The target is 2-C-methyl-D-erythritol 2,4-cyclodiphosphate synthase.

Target sequence: MIKIRSGIGYDIHRLVRGNGLMIGGVKVSDSLAAHAHSDGDVLIHSLIDALLGAMGGQPDIGELFPDNDPAFKGIASSVLLNKVKQLLAGNNFEILNLDCVLVMEEPKISPFKREIVKNITNILGIPQSDFNLKAKSKEKLDAVGRGEALECFSMAMIRLQSKSTEGQ

Starting minibinder sequence: QLEEDIEEAQQQMEQNFEQFVESVEKAAKKMVKDGLLKNKEDIKQFFGSRMEEGMDMLDSHLQRIIKAIEEEKKREQ

Here is the predicted structure of the unmutated complex.
């Protein structure tokens, strides 16, 4: 097994009127929501799948955290991301770099990007410079470009750690 | 040995792309159920756009992964 591994993740949700749109664990709208059984955090969901894919031999997010499991009912996506961080650590992986491309029309994400980056990197215990977030519009192409949905693409690069020589 | 590690990384990325394709397939089915993809052209365009974006991301990351493997080899010991 090579020590440097990567994964790619993707998620999309229909946008509806509602009382909160969560992106990267940050509420970015009081009047919109993702149509989902969870909080519909498209950024965190795609990022989880990228991390699971990078580890290899892992179920996807829906298999690991099933909608019909009472243990996960109403759970915040930030808590799921922390569980995936624990899974990485338990398998001796460290995160080298994360890239997210968020695609949506409204609301504009630029006022929230700093908060989102801070929240994600705090949860994962990585420097903010290791997490890159881009936001772009689809410019009227398909449901996302019409403002009827939002989506996120994520890439993760991880490294398999060797045992610390300091702990011997 | 460097060439073998690079080939392994490429194979691992190909497997990740297969998982990505499955994710886009699941997403397309979800969007059809939600009434946001209404015909064959909508589905084809949805899928094609996401495949193009996913391929572009993989291509840009391949060079970064090769470089990281090269650097890991130099740091070994």
């Amino acid at each position: 097994m090579i020590k440097i591994r990567s994964g790619i993740g993707y998620d999309i949700h229909r946008l509806v009127r509602g009382n909160g749109l969560m992106i990267g664990g940050v509420k970015v709208s009081d009047s919109l929501a993702a149509h989902a059984h969870s909080d519909g955090d498209v950024l965190i969901h795609s990022l989880i799948d990228a991390l699971l894919g990078a580890m290899g031999g892992q179920p996807d997010i829906g298999e690991l955290f099933p909608d019909n499991d009472p243990a996960f009912k109403g759970i915040a996506s930030s808590v799921l991301l922390n569980k995936v961080k624990q899974l990485l650590a338990g398998n001796n992986f460290e995160i080298l770099n994360l890239d997210c491309v968020l695609v949506m029309e409204e609301p504009k994400i630029s006022p929230f990007k700093r908060e989102i980056v801070k929240n994600i990197t705090n949860i994962l215990g990585i420097p903010q410079s290791d997490f890159n977030l881009k936001a772009k519009s689809k410019e009227k192409l398909d449901a996302v470009g019409r403002g009827e949905a939002l989506e996120c693409f994520s890439m993760a690069m991880i490294r398999l750690q060797s045992k610390s020589t300091e702990g011997q | 040995q460097l060439e073998e590690d690079i080939e392994e990384a490429q194979q691992q990325m190909e497997q990740n792309f297969e998982q990505f394709v499955e994710s886009v397939e699941k997403a397309a089915k979800k969007m059809v159920k939600d009434g946001l993809l209404k015909n064959k052209e909508d589905i084809k365009q949805f899928f094609g756009s996401r495949m193009e974006e996913g391929m572009d991301m993989l291509d840009s990351h391949l060079q970064r992964i090769i470089k990281a493997i090269e650097e890991e080899k130099k740091r070994e010991q």

Every structure and outcome here is a computed prediction, and none is measured.

Problem 1. In the binder's first helix, F20 lies against target I8, Y10 and F153, and in its second, I65 meets target S6 and M157. What does F20→H + I65→Q do?

Solution. Predicted binding is improved, and this design becomes the current lead. H20 keeps the same neighbours, while Q65 hydrogen-bonds to target S6 and the backbone of I4. Satisfying polar groups on this strand may explain the gain, though the step does not separate the mutations.

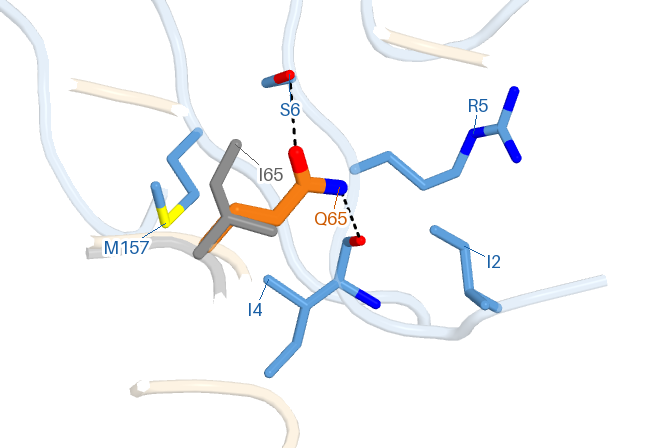
I65→Q near target I4, S6 and M157, with the old side chain gray, the new one orange and target residues blue. Throughout, dashed lines are the polar contacts of just the one model drawn; the text counts only contacts that most of the models share.

Problem 2. Binder L36, in the loop between the helices, touches target R14, A143 and E148, while S60 in the second helix has no steady partner. How does L36→F + S60→K fare?

Solution. Predicted binding is essentially unchanged, so the current lead stays. F36 reaches the same residues and K60 finds no lasting contact. The loop site seems to accept a larger hydrophobic group without rewarding it.

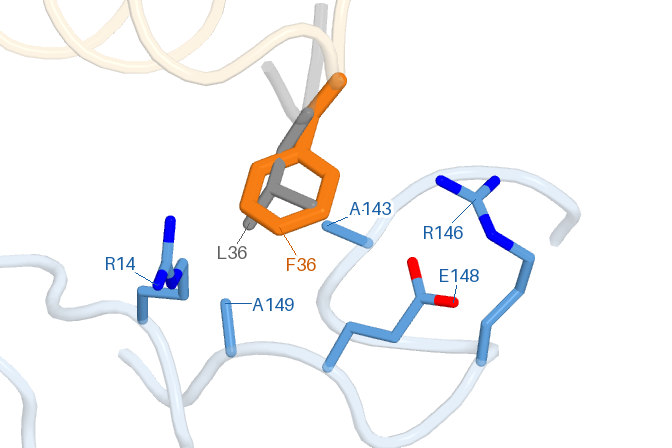
L36→F beside target R14, A143 and E148.

Problem 3. Binder A9, in the first helix, only grazes target I2, and L36 rests against target R14, A143 and E148. What follows from A9→Y + L36→N?

Solution. The design ranks far lower and is dropped. Y9 still only grazes I2, and N36 keeps R14 and A143 but loses E148. These small shifts hardly explain the result, and either polarity at position 36 or bulk at position 9 could be responsible.

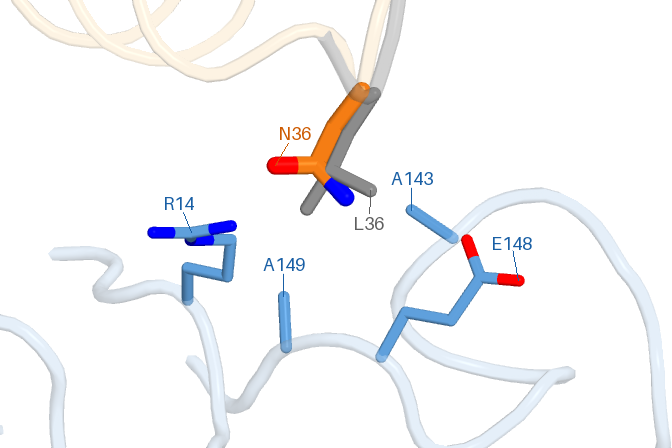
L36→N beside target R14, A143 and E148.

Problem 4. Early in the first helix, binder E8 touches target M1 and I2 and hydrogen-bonds to the I2 backbone. With L36 again beside target R14, A143 and E148, what does E8→L + L36→I do?

Solution. The modelled interaction is about as strong as before, and the current lead stands. L8 touches only I2, and I36 only R14. The lost contacts appear dispensable, at least with these hydrophobic replacements.

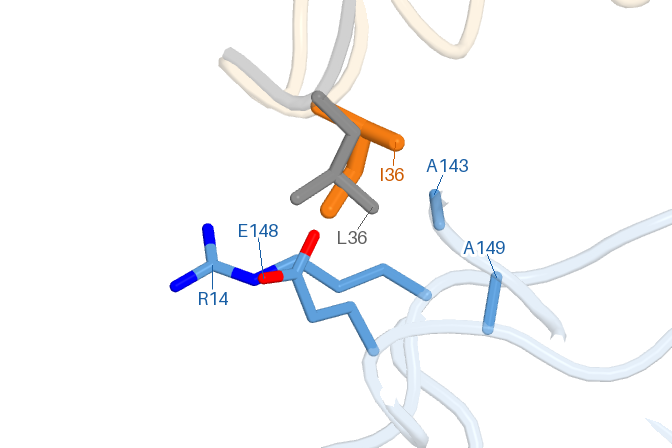
L36→I with target R14, A143 and E148.

Problem 5. Binder D34, late in the first helix, touches target R14 and bonds to it through its own backbone. H61, in the second helix, hydrogen-bonds to target D99 and touches M155. How does D34→T + H61→M compare?

Solution. It ranks about level and is not adopted. T34 preserves the R14 contacts, as a backbone bond allows. M61 gives up D99 but lies against target S6, G7 and M155, so new packing may offset the lost hydrogen bond.

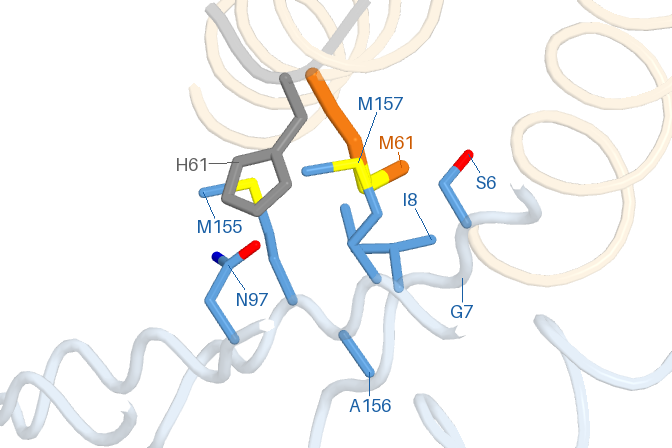
H61→M among target S6, G7 and M155.

Problem 6. In the first helix, binder Q12 touches target R5 and bonds to the S6 backbone, while H20 meets target I8, Y10 and F153. In the second, H61 contacts target D99 and M155, and R64 bonds to target N97 and forms a salt bridge with D99. What comes of Q12→N + H20→Q + H61→T + R64→Q?

Solution. Predicted binding holds steady, leaving the current lead in place. N12 hydrogen-bonds to both the backbone and side chain of S6, Q20 only skims its neighbours, T61 keeps M155, and Q64 keeps N97. Added bonding at S6 may balance the losses, including those at D99.

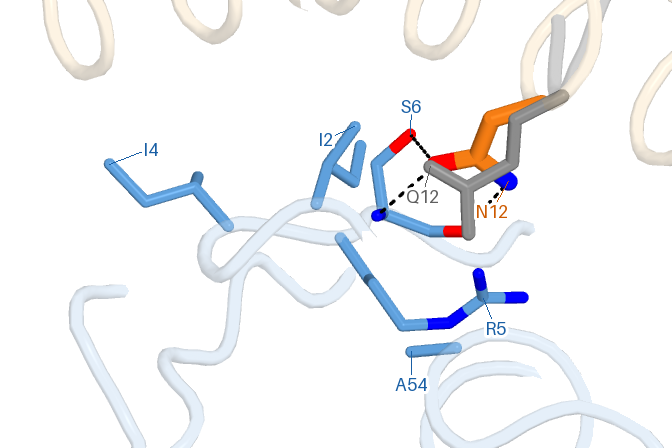
Q12→N near target R5 and S6.

Problem 7. In the second helix, binder R50 lies against target Y10 and F153 and forms salt bridges with D142 and E151, while binder E53 pairs with target K136. In the first, E8 meets target M1 and I2, and M31 meets target I12. What does E8→D + M31→V + R50→L + E53→T do?

Solution. The modelled interaction gets much weaker, and the mutations are discarded. D8 retains I2, V31 retains I12, and L50 and T53 still touch F153, but the salt bridges from positions 50 and 53 vanish. Lost charge pairing is a likely cause, though no mutation is isolated.

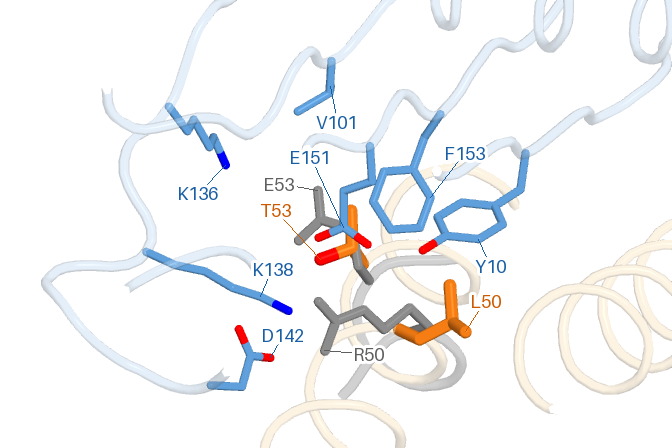
R50→L + E53→T with target Y10, K136, D142, E151 and F153.

Problem 8. Binder E8 contacts target M1 and I2, and L36 contacts target R14, A143 and E148. Where does E8→A + L36→F rank?

Solution. It ranks alongside the current lead, which is retained. A8 still reaches I2, and F36 keeps the leucine's partners. As in step 4, the glutamate seems unnecessary and a hydrophobic exchange in the loop seems acceptable.

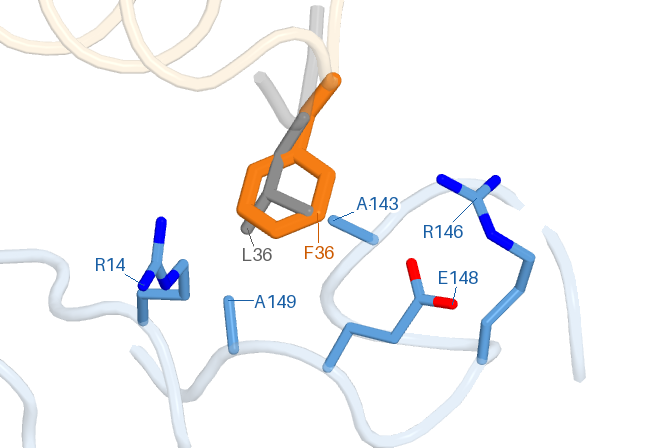
L36→F near target R14, A143 and E148.

Problem 9. Binder R50 pairs with target D142 and E151, and R64 with target D99 and N97. What happens with R50→N + R64→A?

Solution. Predicted binding is reduced, so neither is kept. N50 touches target Y10 and F153 and hydrogen-bonds to Y10, while A64 merely brushes target M157. Neutral side chains cannot replace the salt bridges, which probably accounts for the decline. Since step 6 tolerates losing R64, position 50 is the stronger suspect.

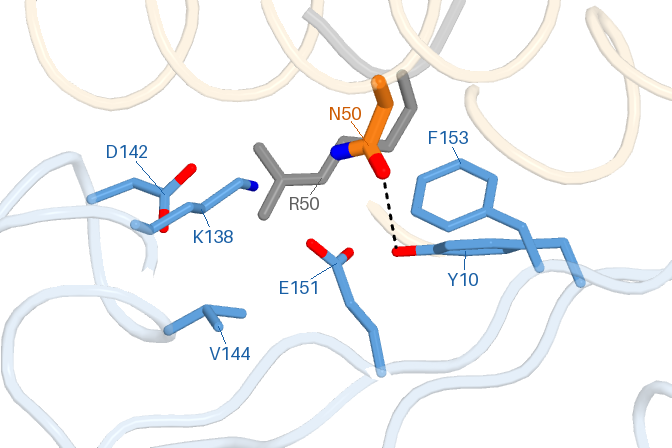
R50→N among target Y10, D142, E151 and F153.

Problem 10. Binder E8, A9 and Q12 line the start of the target chain: E8 bonds to the backbone of target I2, A9 grazes that residue, and Q12 bonds to the backbone of target S6. Binder L36 meets target R14, A143 and E148. How does E8→Y + A9→K + Q12→M + L36→I fare?

Solution. By the model, it is less likely to bind, and it is set aside. Y8 shifts to target K3, M12 touches S6 without bonding, and I36 keeps only R14. K9 bonds to the backbone of target I4, but binder Q65 loses its own bond there, and A68 and I69 lose their packing against I4. Disturbance along this strand may outweigh the new bond.

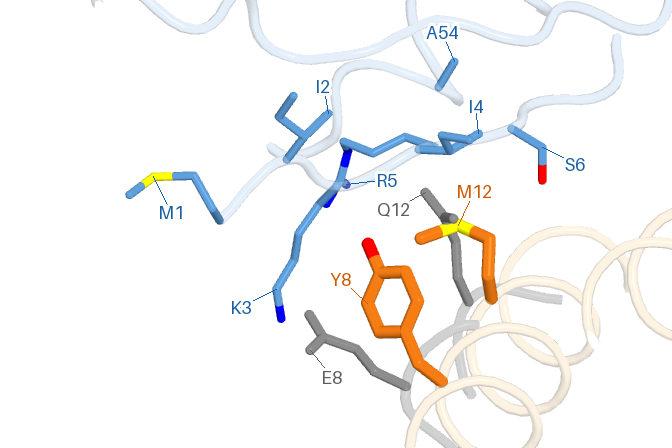
E8→Y + Q12→M along target I2, K3, R5 and S6.

Problem 11. Binder L36 rests against target R14, A143 and E148, and R50 spans target Y10, F153, D142 and E151. What is the effect of L36→D + R50→L?

Solution. Predicted binding is sharply reduced, and the current lead stays. D36 gains a salt bridge with R14 but loses the leucine's packing. L50 keeps the aromatic neighbours and loses the acidic ones. Either change could be costly, since steps 3 and 7 include similar mutations.

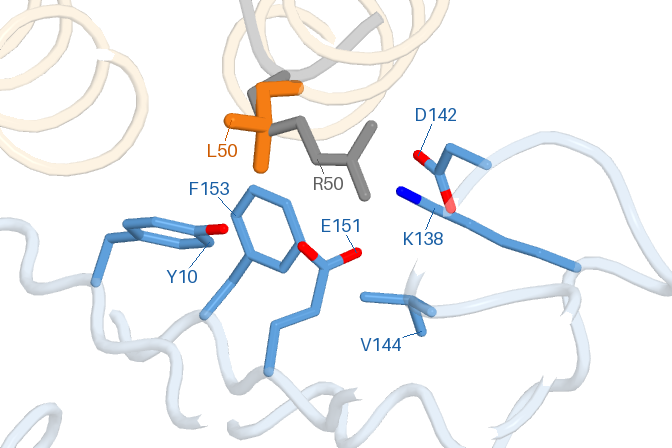
R50→L among target Y10, D142, E151 and F153.

Problem 12. Binder Q12 hydrogen-bonds to target S6. In the second helix, S49 bonds to target K138, H61 to target D99, and Q65 to target I4 and S6. What does Q12→I + S49→D + H61→V + Q65→I do?

Solution. The design ranks lower and is not carried forward. The side chains of binder I12, V61 and I65 cannot hydrogen-bond. D49 forms a salt bridge with K138 but sits near the like charge of target D142. Lost bonds to the strand and charge repulsion are both plausible causes.

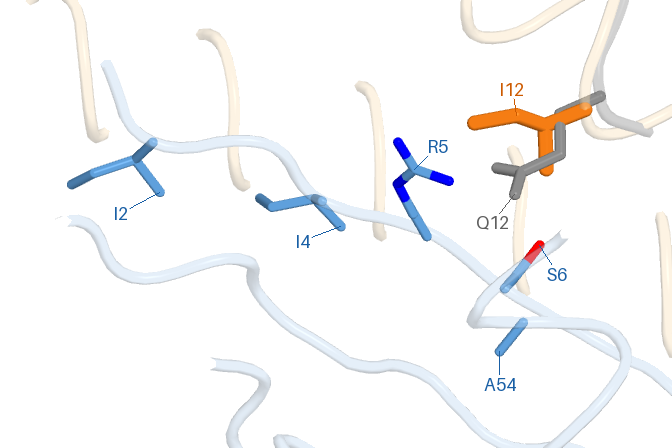
Q12→I near target R5 and S6.

Problem 13. Binder D34 contacts target R14, and H61 contacts target D99 and M155. How does D34→L + H61→T compare with the current lead?

Solution. The model finds it about equally likely to bind, so the current lead remains. L34 leans against R14 and T61 against M155, each without the former hydrogen bond. Those bonds appear to contribute little.

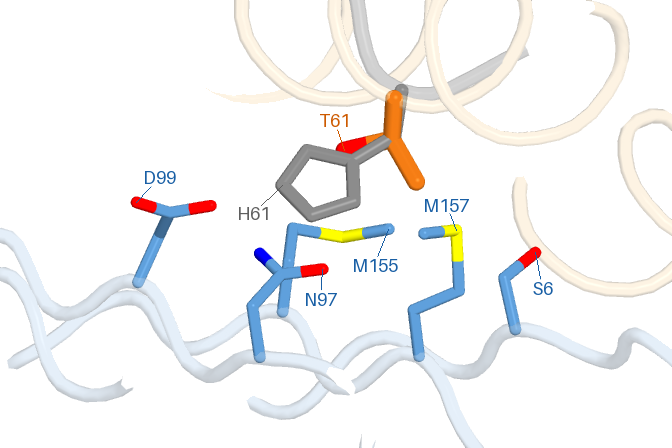
H61→T beside target D99 and M155.

Problem 14. In the first helix, binder N16 hydrogen-bonds to the backbone and side chain of target S6 and touches G7, while M31 touches target I12. What results from N16→L + M31→R?

Solution. The modelled interaction becomes far weaker, and the pair is rejected. L16 touches S6 and G7 without bonding. R31 bonds to the I12 backbone, but binder K30 loses its own bond there and its salt bridge with target D11. Losing the amide at 16, crowding K30 with another positive charge, or both could explain this.

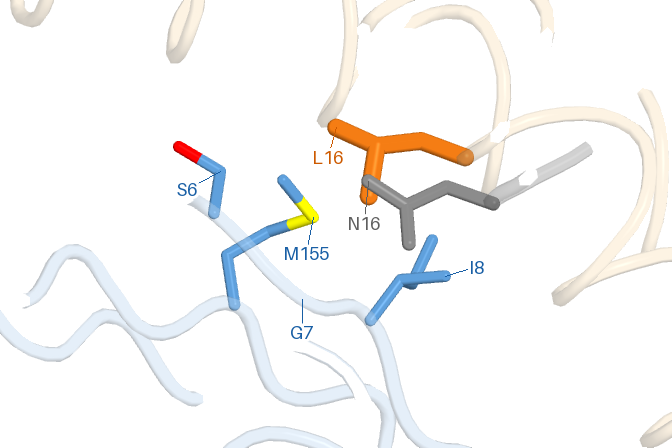
N16→L near target S6, G7 and I8.

Problem 15. Binder A27, in the first helix, touches target Y10, and A68, in the second, touches target I4. What does A27→G + A68→L do?

Solution. Predicted binding is about the same, and neither mutation is kept. L68 still meets I4, while G27 leaves Y10 and only skims target I12. Binder S23 and V24 now reach Y10, perhaps compensating for the missing methyl group.

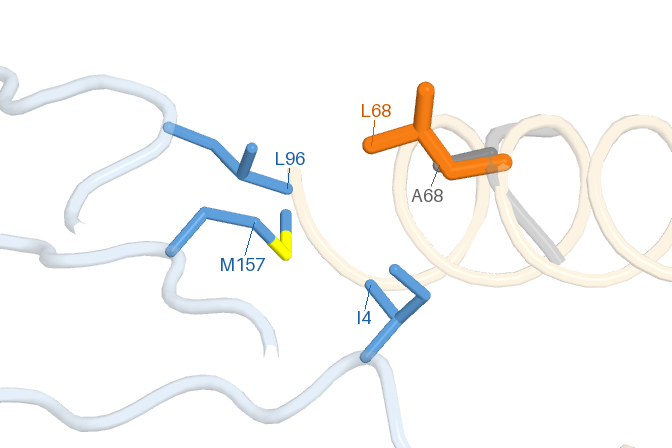
A68→L with target I4, L96 and M157.

Problem 16. Binder N16 hydrogen-bonds to target S6, and D34 contacts target R14. Where does N16→P + D34→E rank?

Solution. It ranks below the current lead and is dropped. P16 makes only glancing contact with S6, as does E34 with R14, and binder Q12 loses its hold on target R5 and S6. Proline lacks the side-chain amide and may also distort the helix, making it the likelier cause.

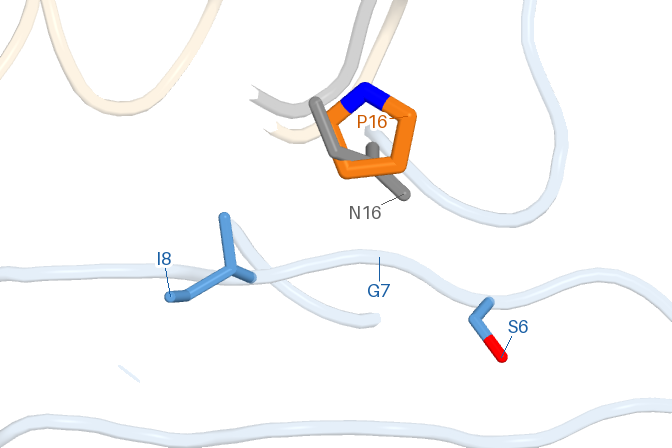
N16→P near target S6, G7 and I8.

Problem 17. Binder Q12 contacts target R5 and S6, D34 contacts target R14, and H61 contacts target D99 and M155. Binder L58, in the second helix, lies against target I8 and M155. What comes of Q12→N + D34→L + L58→M + H61→T?

Solution. The modelled interaction gets stronger, making this the current lead. N12 bonds to the backbone and side chain of S6, L34 keeps R14, M58 keeps I8 and M155, and T61 keeps M155. Binder M13 now reaches M155 too, and N16 reaches I8. Since D34→L + H61→T is neutral in step 13, the gain probably involves N12, M58 or their combination with the rest, perhaps through a closer fit against the target's strands.

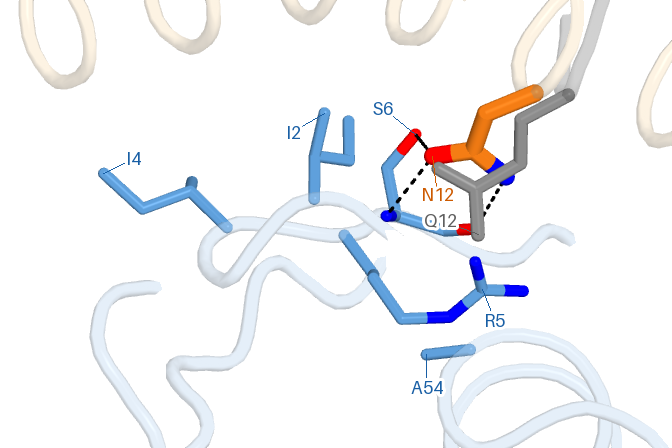
Q12→N beside target I4, R5 and S6.

The best design overall comes from step 17 and carries Q12→N + F20→H + D34→L + L58→M + H61→T + I65→Q. It ranks far higher than the start, and its interface is predicted with confidence.

Final sequence: QLEEDIEEAQQNMEQNFEQHVESVEKAAKKMVKLGLLKNKEDIKQFFGSRMEEGMDMMDSTLQRQIKAIEEEKKREQ

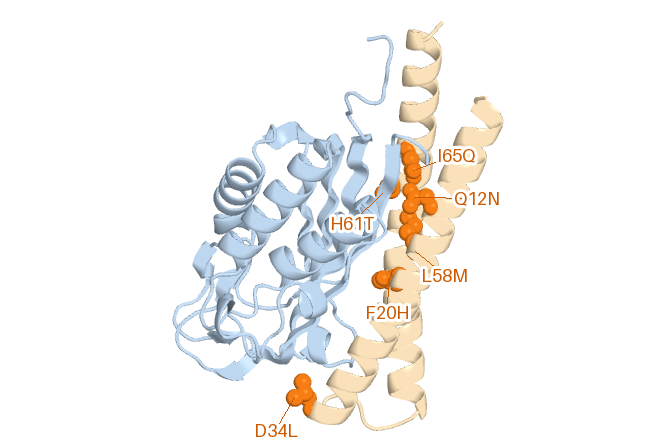
The final complex, with the target pale blue, the binder pale orange and side chains that differ from the start as orange spheres.

Against this target, the predictions favor amide side chains at binder positions 12, 16 and 65, where they hydrogen-bond to the strand carrying target I4 and S6. They favor arginine at 50, which lies against target Y10 and F153 while pairing with D142 and E151, alongside binder E53 paired with target K136. They also favor a hydrophobic residue at 36 beside target R14, and the best design covers target M155 with methionines at 13, 57 and 58. Binder positions 8, 34 and 61 accept varied side chains.

The predictions argue against removing the charge at 50, placing a small polar residue at 36, or replacing those amides with nonpolar side chains or proline. Bulky residues at 9 and replacements for M31 also appear only in lower-ranked designs. Each of these preferences is inferred from mutations made in combination.